The binder covers a surface that runs from a set of strands and loops onto a hydrophobic helix near the C-terminal end of the target, an OmpR/PhoB-type domain-containing protein from Pseudoalteromonas. All the structures and binding outcomes here are computed, and none has been measured.

Target sequence: MNLSDKENTDFTFAVFGHYALNKRKRSLTFCGERVKVEPLIYDLLVYFIQHRDRVISRDELCREIWQQEYVDNNAINRAVSELRRSISKHTLEGEVIRTHYKKGYSFNLDVQLDPRPSLFKWLSRLFSQTVLNKGKLT

Starting binder, a 77-residue minibinder: SKLIERLIKPLKKILSPIFPKNELFSKGYLKMSDEELEERLYDAISVVLYSKDTSEEAKEELKKVMKKIEEEMKEEQ

Backbone model:
């Protein structure tokens, strides 16, 4: 069985530094404020979290993120640069995404992967019981 | 309304010192959709509960506030 399949099923929510990533909502926040990221950049972040603390080669990113054998190096560099800008803006120590010369990139921040469906269900129940949510459920 | 204020205000006391710039706790929530409010609360609560930067005292206080909110919402049904 492929480890990637198990990591995908074990990961619905991630906390790293002051960021929160919610895969169900496809959202990223920093200190509770939404950080807008393009879908490709978001998928890149999810992949780095799933494969954190190892070097991910450019060839691997081509196959897994772009789903192609070849992607222009400028496109890869731009995607990684945009991701860095989106997640290394505040309070994270060191480089969150480290470049390994001639080898690739790694995601080097401690990540708490803990799908907490009870918290999601708790909030969903509260919002469905408040006036805020009732008009939207018709 | 009062239920919305009863949800946000007690959470604000715990979360606002950790997230001082968050619009959720500076009345920006009045302009947010329900879905945006839920998402922002989920993310803020998750950061407090899971972050290594959060003291255990703050985590326990947040859990107490969450339990109290749930109890108050049940009484109003």
């Amino acid at each position: 069985m492929n480890l990637s399949d198990k990591e995908n099923t074990d990961f619905t929510f991630a906390v790293f530094g002051h960021y929160a990533l919610n895969k169900r909502k496809r959202s990223l926040t920093f200190c509770g404020e939404r950080v807008k990221v393009e879908p490709l950049i978001y998928d890149l972040l999810v992949y780095f979290i799933q494969h954190r603390d190892r070097v991910i080669s450019r060839d691997e990113l081509c196959r897994e993120i772009w789903q192609q054998e070849y992607v222009d190096n400028n496109a890869i560099n731009r995607a990684v640069s945009e991701l860095r800008r989106s997640i290394s803006k505040h309070t994270l120590e060191g480089e969150v995404i480290r470049t390994h010369y001639k080898k690739g990139y790694s995601f080097n921040l401690d990540v708490q992967l803990d799908p907490r469906p009870s918290l999601f269900k708790w909030l969903s129940r509260l919002f469905s019981q408040t006036v805020l949510n009732k008009g939207k459920l018709t | 309304s009062k239920l919305i204020e009863r949800l946000i205000k007690p959470l604000k006391k715990i979360l606002s010192p950790i997230f001082p710039k968050n619009e959720l706790f500076s009345k920006g929530y009045l302009k947010m959709s329900d879905e945006e409010l839920e998402e922002r609360l989920y993310d803020a609560i998750s950061v407090v509960l899971y972050s290594k930067d959060t003291s255990e005292e703050a985590k326990e206080e947040l859990k107490k506030v969450m339990k109290k909110i749930e109890e108050e919402m049940k009484e109003e049904q």

The binder's helix 3 lies across the target's F13, L119, F120, L123 and F127, while helix 4 meets the target's W122 and L126. Two binder loops reach the target's C31 on one side and its H18 and D110 on the other. The starting design is our first lead, and each mutant is made from the current lead and compared with it. Substituted positions are always the binder's, and the partners they touch are the target's.

## Mutant 1: positions 19 and 21

When F19→L and K21→S are introduced, the predicted complex is weaker. Both sit in one loop, where F19 rests against the target's C31 and K21 only grazes E33. The mutant has no reliable pose, so we cannot see what the shorter side chains do or say which is responsible.

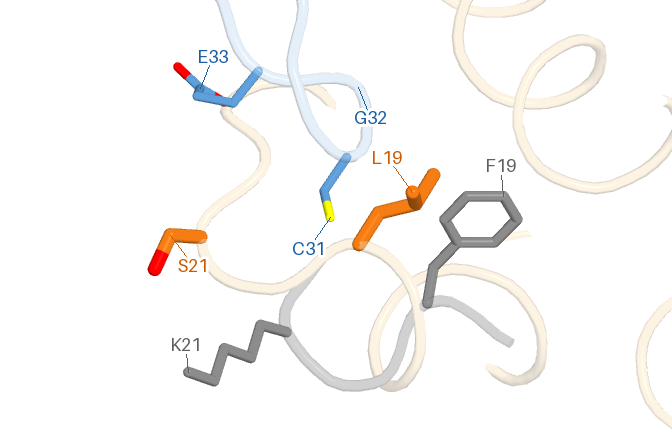
F19→L and K21→S near the target's C31, G32 and E33, with old side chains gray, new ones orange and target residues blue. Throughout, dashed lines are the polar contacts of just the one model drawn; the discussion ignores those that don't recur across predictions.

## Mutant 2: positions 46 and 77

If we introduce S46→F and Q77→T, we see looser predicted binding. S46, on helix 3, sits against the target's F13, and the terminal Q77 touches Q129. No dependable pose emerges. A phenyl ring may be too large for the space serine occupies, though the two changes are not separated.

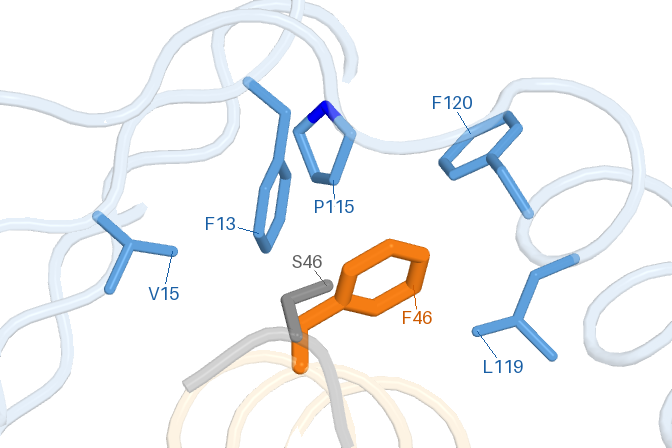
S46→F among the target's F13, V15, L119 and F120.

## Mutant 3: positions 21 and 46

Following K21→L and S46→D, the binder is expected to bind more weakly. Its placement is again uncertain. K21 has little contact to lose, whereas aspartate at 46 would press a charge against the target's F13. Stripping water from that carboxylate is a plausible cost.

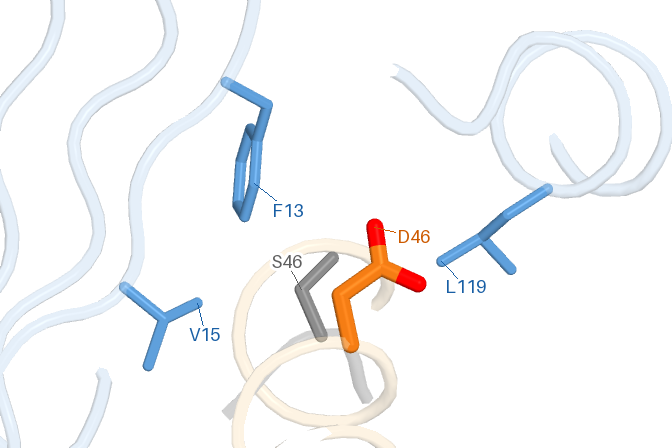
S46→D laid onto the lead's pose, beside the target's F13, V15 and L119.

## Mutant 4: positions 22 and 45

When N22→Y and I45→L are introduced, the modelled complex is about as tight as before. Tyrosine gives up the hydrogen bond from loop residue N22 to the target's C31 backbone, while leucine on helix 3 keeps isoleucine's contact with L119. The binder's K21 gains a salt bridge to E33, but its E38 loses a hydrogen bond to S124. Such gains and losses may cancel, and the lead is unchanged.

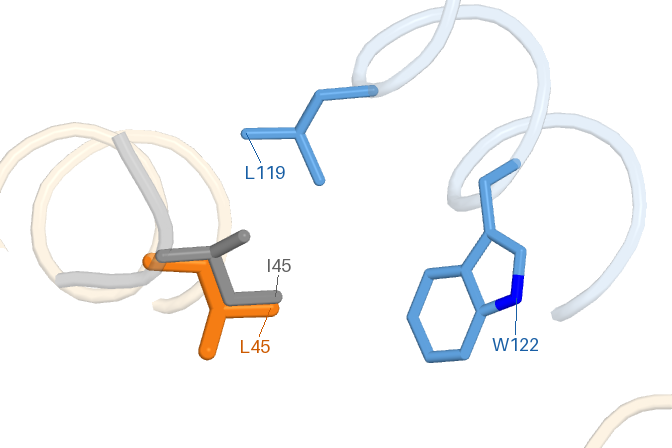
I45→L beside the target's L119 and W122.

## Mutant 5: positions 3, 41 and 45

With L3→I, L41→E and I45→L, we see looser binding in the prediction. L3, on helix 1, touches the target's T130, and L41, on helix 3, lies against L123 and F127. The mutant cannot be placed with confidence. Since I45→L was tolerated in mutant 4, I suspect the glutamate, which brings charge to a greasy patch.

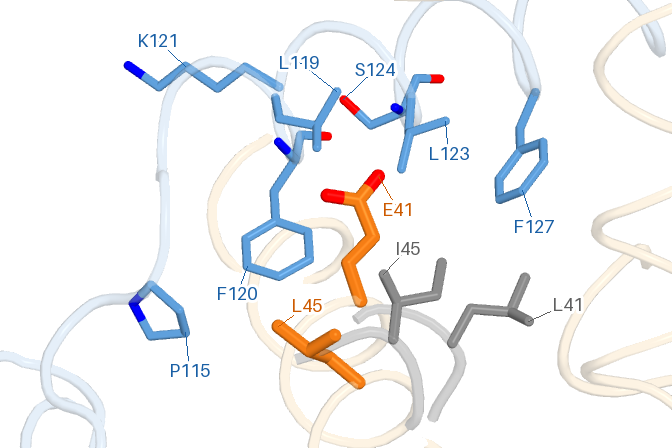
L41→E and I45→L near the target's L119, F120, L123 and F127.

## Mutant 6: positions 52 and 77

Following K52→Y and Q77→L, the binder is predicted to hold the target more weakly. In the lead, loop residue K52 forms a salt bridge with the target's D110, which tyrosine cannot replace. That loss may matter, but the pose is unresolved and the contact from position 77 to Q129 is also at stake.

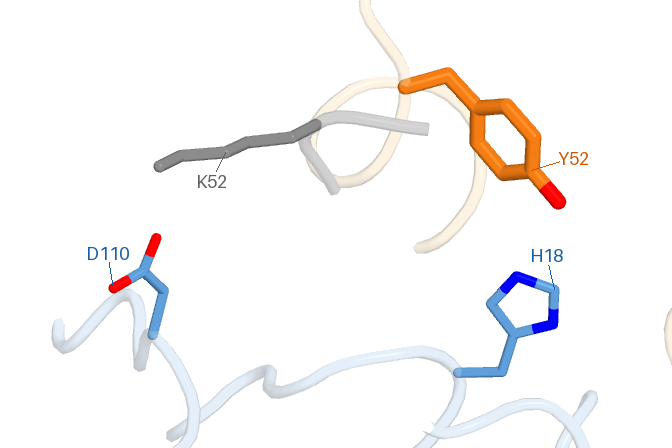
K52→Y laid onto the lead's pose, near the target's H18 and D110.

## Mutant 7: positions 19 and 53

When F19→L and D53→E are introduced, the computed affinity is essentially no different. Leucine preserves the contact with the target's C31, suggesting that position 19 need not be aromatic. In the other loop, the longer glutamate trades aspartate's hydrogen bond to H18 for packing against G17 and H18. Neither substitution is kept.

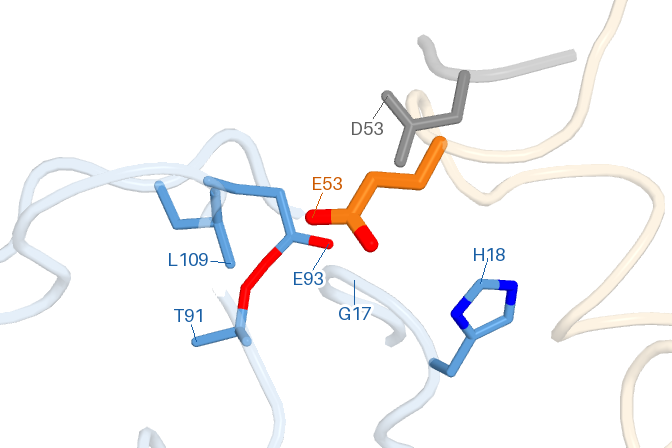
D53→E near the target's G17, H18 and L109.

## Mutant 8: positions 41 and 46

If we introduce L41→P and S46→D, predicted binding loosens. There is no trustworthy pose, and either change could do harm. Proline tends to break a helix and replaces the leucine lying against the target's L123 and F127, while aspartate again brings charge to F13.

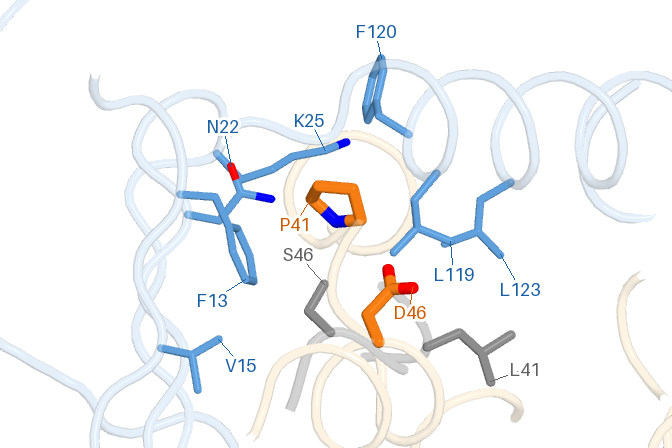
L41→P and S46→D laid onto the lead's pose, near the target's F13, L119 and L123.

## Mutant 9: positions 7, 23 and 77

Following L7→F, E23→D and Q77→N, the binder is expected to bind about as strongly as before. On helix 1, position 7 swaps the target's F127 for L126 and T130. The shorter D23 loses a marginal touch on E33, and N77 lets go of Q129. That terminal contact looks dispensable, which points toward positions 46 and 52 in mutants 2 and 6. The lead stands.

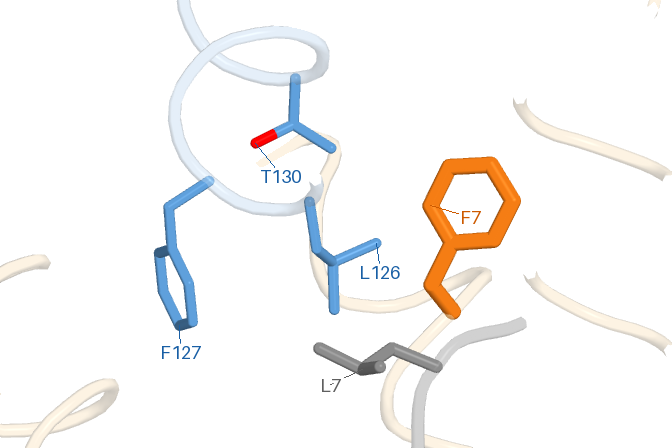
L7→F beside the target's L126, F127 and T130.

## Mutant 10: positions 42 and 43

When Y42→V and D43→L are introduced on helix 3, the modelled complex is roughly unchanged in strength. Tyrosine spans the target's F13, L119, F120 and L123, whereas valine reaches only P115 and L123. Leucine at 43, however, packs against F13 and A20, where aspartate made only glancing contacts. One may compensate for the other, and neither is carried forward.

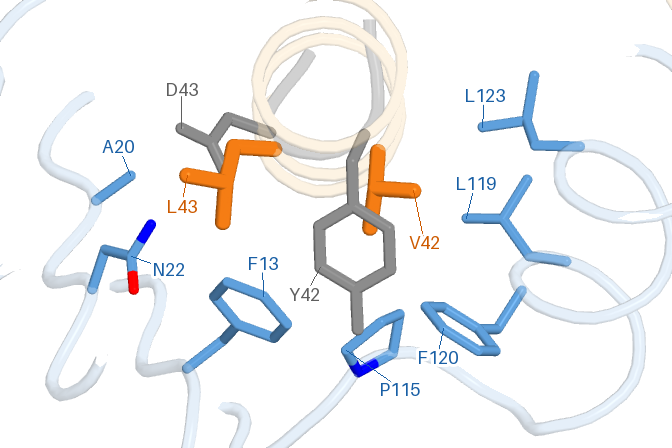
Y42→V and D43→L near the target's F13, A20, P115 and L123.

## Mutant 11: positions 42 and 53

If we introduce Y42→I and D53→Y, we see much tighter predicted binding. Isoleucine retains the target's F13, F120 and L123, losing L119. Tyrosine at 53 exchanges the hydrogen bond to H18 for packing against G17, L92 and L109, so its ring reaches hydrophobic surface that aspartate left unused. The binder's L15 also gains C31, and its I18 and F19 gain F30. The new ring is the likelier driver, although it is not tested alone. This mutant becomes the current lead.

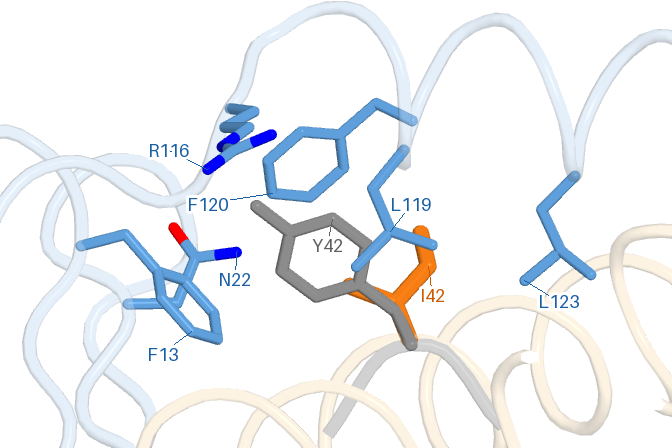
Y42→I among the target's F13, L119, F120 and L123.

## Mutant 12: positions 53 and 73

Following Y53→F and M73→A, the binder is predicted to bind far more weakly. Phenylalanine removes only the hydroxyl from the ring lying against the target's G17, L92 and L109. Alanine removes most of a helix 4 side chain that covers R125, L126 and Q129. With no reliable pose, the cost cannot be divided between them.

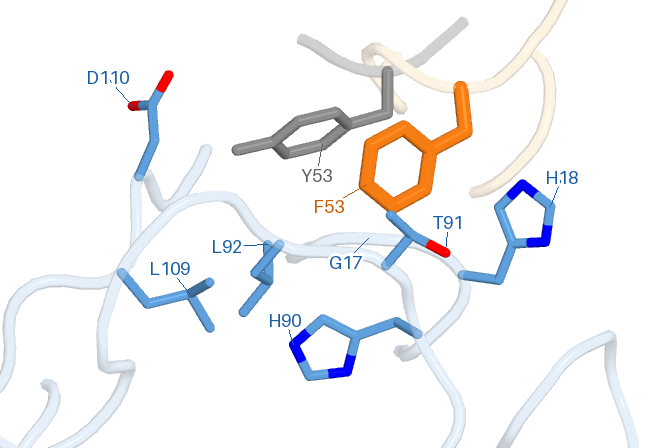
Y53→F near the target's G17, H18, L92 and L109.

## Mutant 13: positions 38, 45 and 53

When E38→I, I45→L and Y53→F are introduced, the computed complex is much weaker. The pose shifts. On helix 3, glutamate packs against the target's L123 and F127, but isoleucine scarcely reaches L123. L45 keeps L119, while F53 loses L92 and picks up H18 and E93. Helix 1 also gives up contacts with W122 and L126. Two large losses now share Y53→F, hinting that the hydroxyl matters, though other changes accompany it both times.

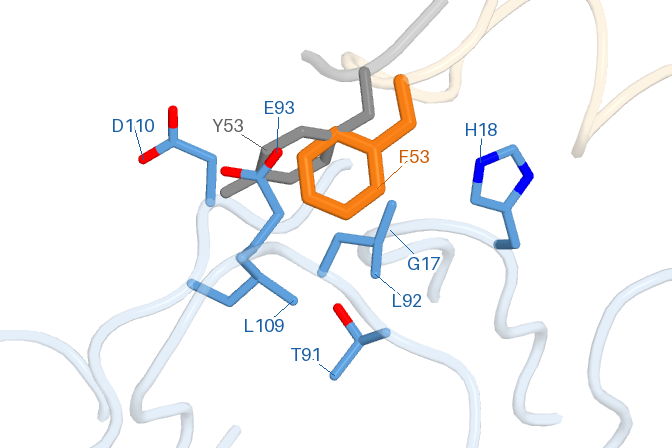
Y53→F beside the target's G17, H18, L92, E93 and L109.

## Mutant 14: positions 22, 37 and 70

With N22→L, L37→P and E70→W, we see far looser predicted binding. Leucine cannot make N22's side-chain hydrogen bond to the target's C31, proline enters helix 3 where L37 meets F127, and tryptophan adds bulk on helix 4 against W122. No pose is dependable. Mutant 4 tolerated losing that hydrogen bond, so helix distortion or crowding seems more likely.

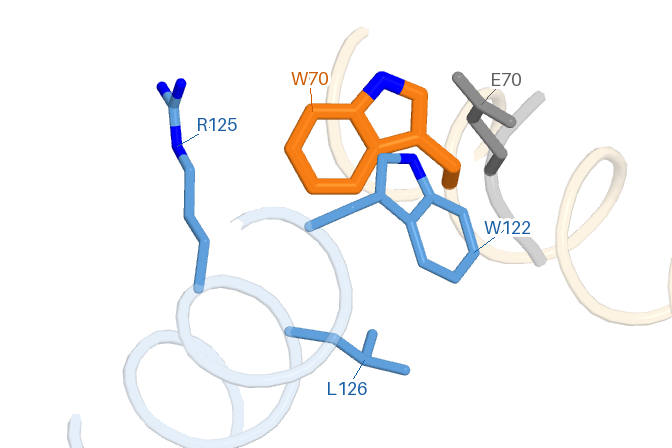
E70→W near the target's W122, R125 and L126.

## Mutant 15: positions 40, 44 and 73

Following R40→K, A44→Q and M73→I, the binder is expected to bind much more weakly. On helix 3, R40 brushes the target's G32 and E33, and A44 brushes C31 and G32. Glutamine may not fit there, and branched isoleucine may lack methionine's reach across R125, L126 and Q129. Both ideas are tentative, since the mutant has no settled pose.

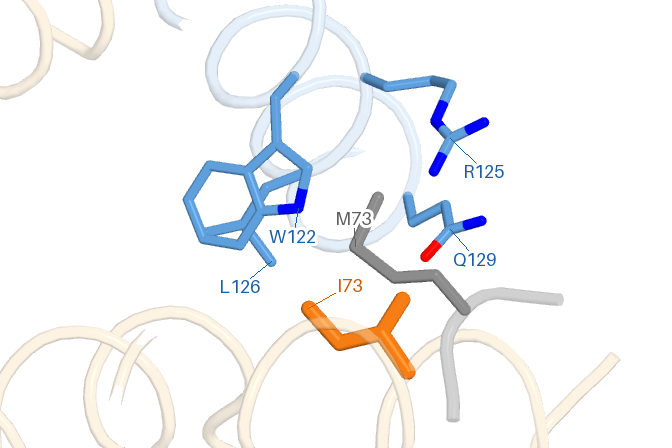
M73→I laid onto the lead's pose, beside the target's W122, R125, L126 and Q129.

## Mutant 16: positions 10 and 19

When P10→V and F19→M are introduced, the predicted complex is tighter. Position 10 makes no lasting target contact either way, and methionine touches the same F30, C31 and E33 as phenylalanine. The binder's I69 gains L126, but otherwise the contacts explain little. Removing proline may steady helix 1, or flexible methionine may fit better. Both substitutions pass into the current lead.

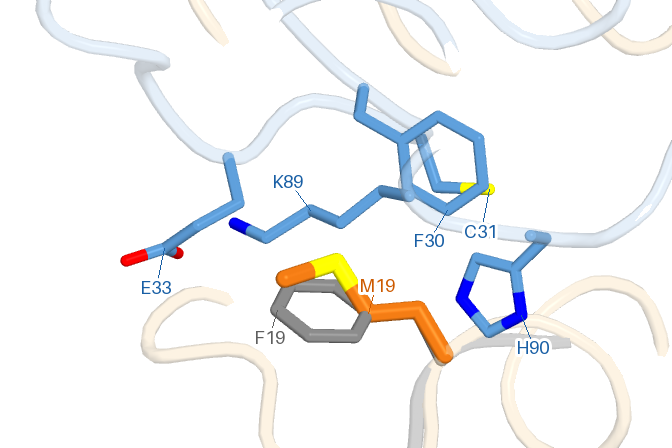
F19→M against the target's F30, C31 and E33.

## Mutant 17: positions 42, 45 and 74

If we introduce I42→Y, I45→A and K74→E, modelled binding tightens. The restored tyrosine recovers the target's L119 alongside F13, F120 and L123. Alanine still touches L119, and the binder's L49 now joins it, perhaps because the smaller neighbour lets helix 3 settle closer. The binder's E38 regains its hydrogen bond to S124, while I69 loses L126. On helix 4, E74 only grazes R125, though its charge is complementary where lysine's was not. All three go into the current lead, and evidently the tighter designs do not require isoleucine at 42.

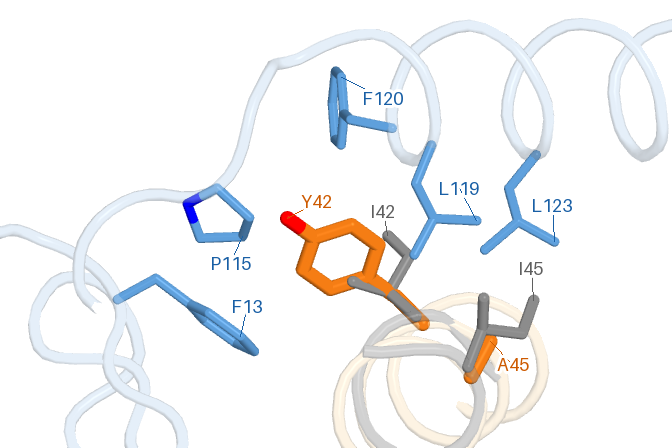
I42→Y and I45→A among the target's F13, L119, F120 and L123.

## Mutant 18: positions 39, 45 and 66

Following E39→Y, A45→W and M66→I, the binder is predicted to bind far more weakly. Tyrosine on helix 3 forfeits glutamate's salt bridges to the target's K25 and R34, leaving only light contacts. Tryptophan touches L119, W122 and L123, but the binder's L49 loses L119, so the extra bulk may act as a wedge. I66, on helix 4, still meets W122. Lost charge pairing and crowding could both contribute.

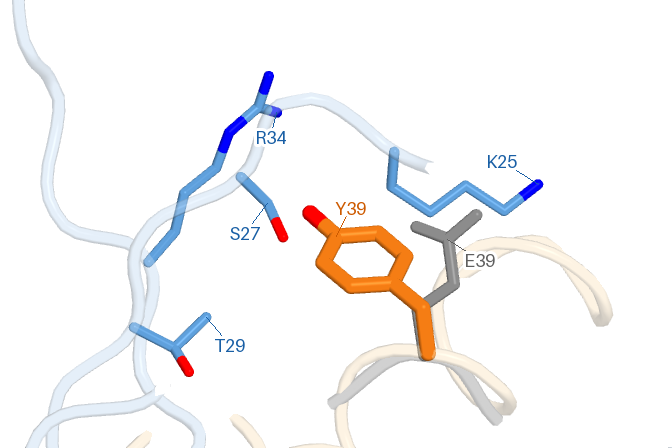
E39→Y near the target's K25, S27, T29 and R34.

## Mutant 19: positions 37, 49 and 76

When L37→I, L49→V and E76→S are introduced, the computed complex is about as tight as the lead's. Isoleucine keeps the target's F127, while the shorter valine nearly loses L119. Near the end of helix 4, serine adds a hydrogen bond to Q129 where glutamate had no steady partner, and the binder's Y50 gains V15. These small trades appear to balance, and none is kept.

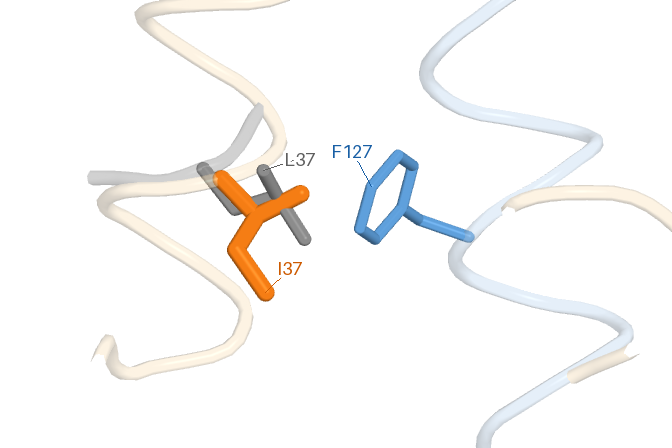
L37→I beside the target's F127.

## What this target wants

The best design overall is mutant 17, predicted to bind far more tightly than the start. It carries P10→V, F19→M, I45→A, D53→Y and K74→E.

Final binder: SKLIERLIKVLKKILSPIMPKNELFSKGYLKMSDEELEERLYDAASVVLYSKYTSEEAKEELKKVMKKIEEEMEEEQ

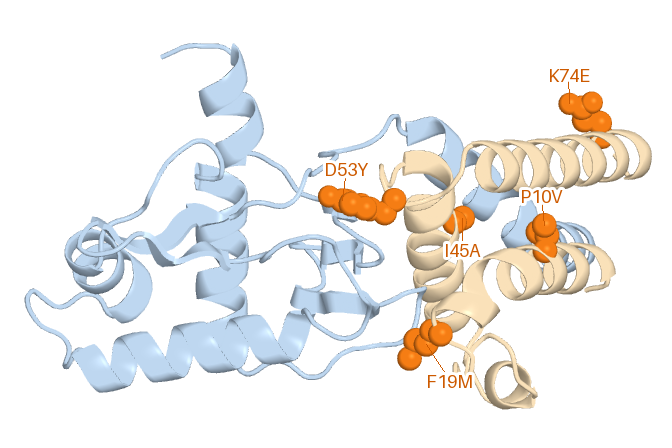
The whole final complex, with the target pale blue, the binder pale orange and side chains that differ from the start as orange spheres.

The predictions favor a helix 3 that presents hydrophobic side chains to the target's F13, L119, F120, L123 and F127. The binder's L37, L41, Y42 and L49 serve here, with small residues at 45 and 46, although 42 and 45 tolerate some aliphatic alternatives. On helix 4, M66, I69 and M73 cover the target's W122, and methionine at 73 also reaches R125 and L126. In the loops, the predictions favor a hydrophobic residue at 19 against the target's F30 and C31, and tyrosine at 53 against L92 and L109.

Around this core, the best model pairs the binder's E39 with the target's K25 and R34, its K52 with D110, and its E70 with R125, while its E38 hydrogen-bonds to S124. The changes to avoid are proline in helix 3, charge at 41 or 46, large rings at 45 or 46, replacing Y53 or M73, and breaking the salt bridges at 39 or 52. Each accompanies weaker predicted binding, but always alongside other substitutions, so its individual cost remains an inference.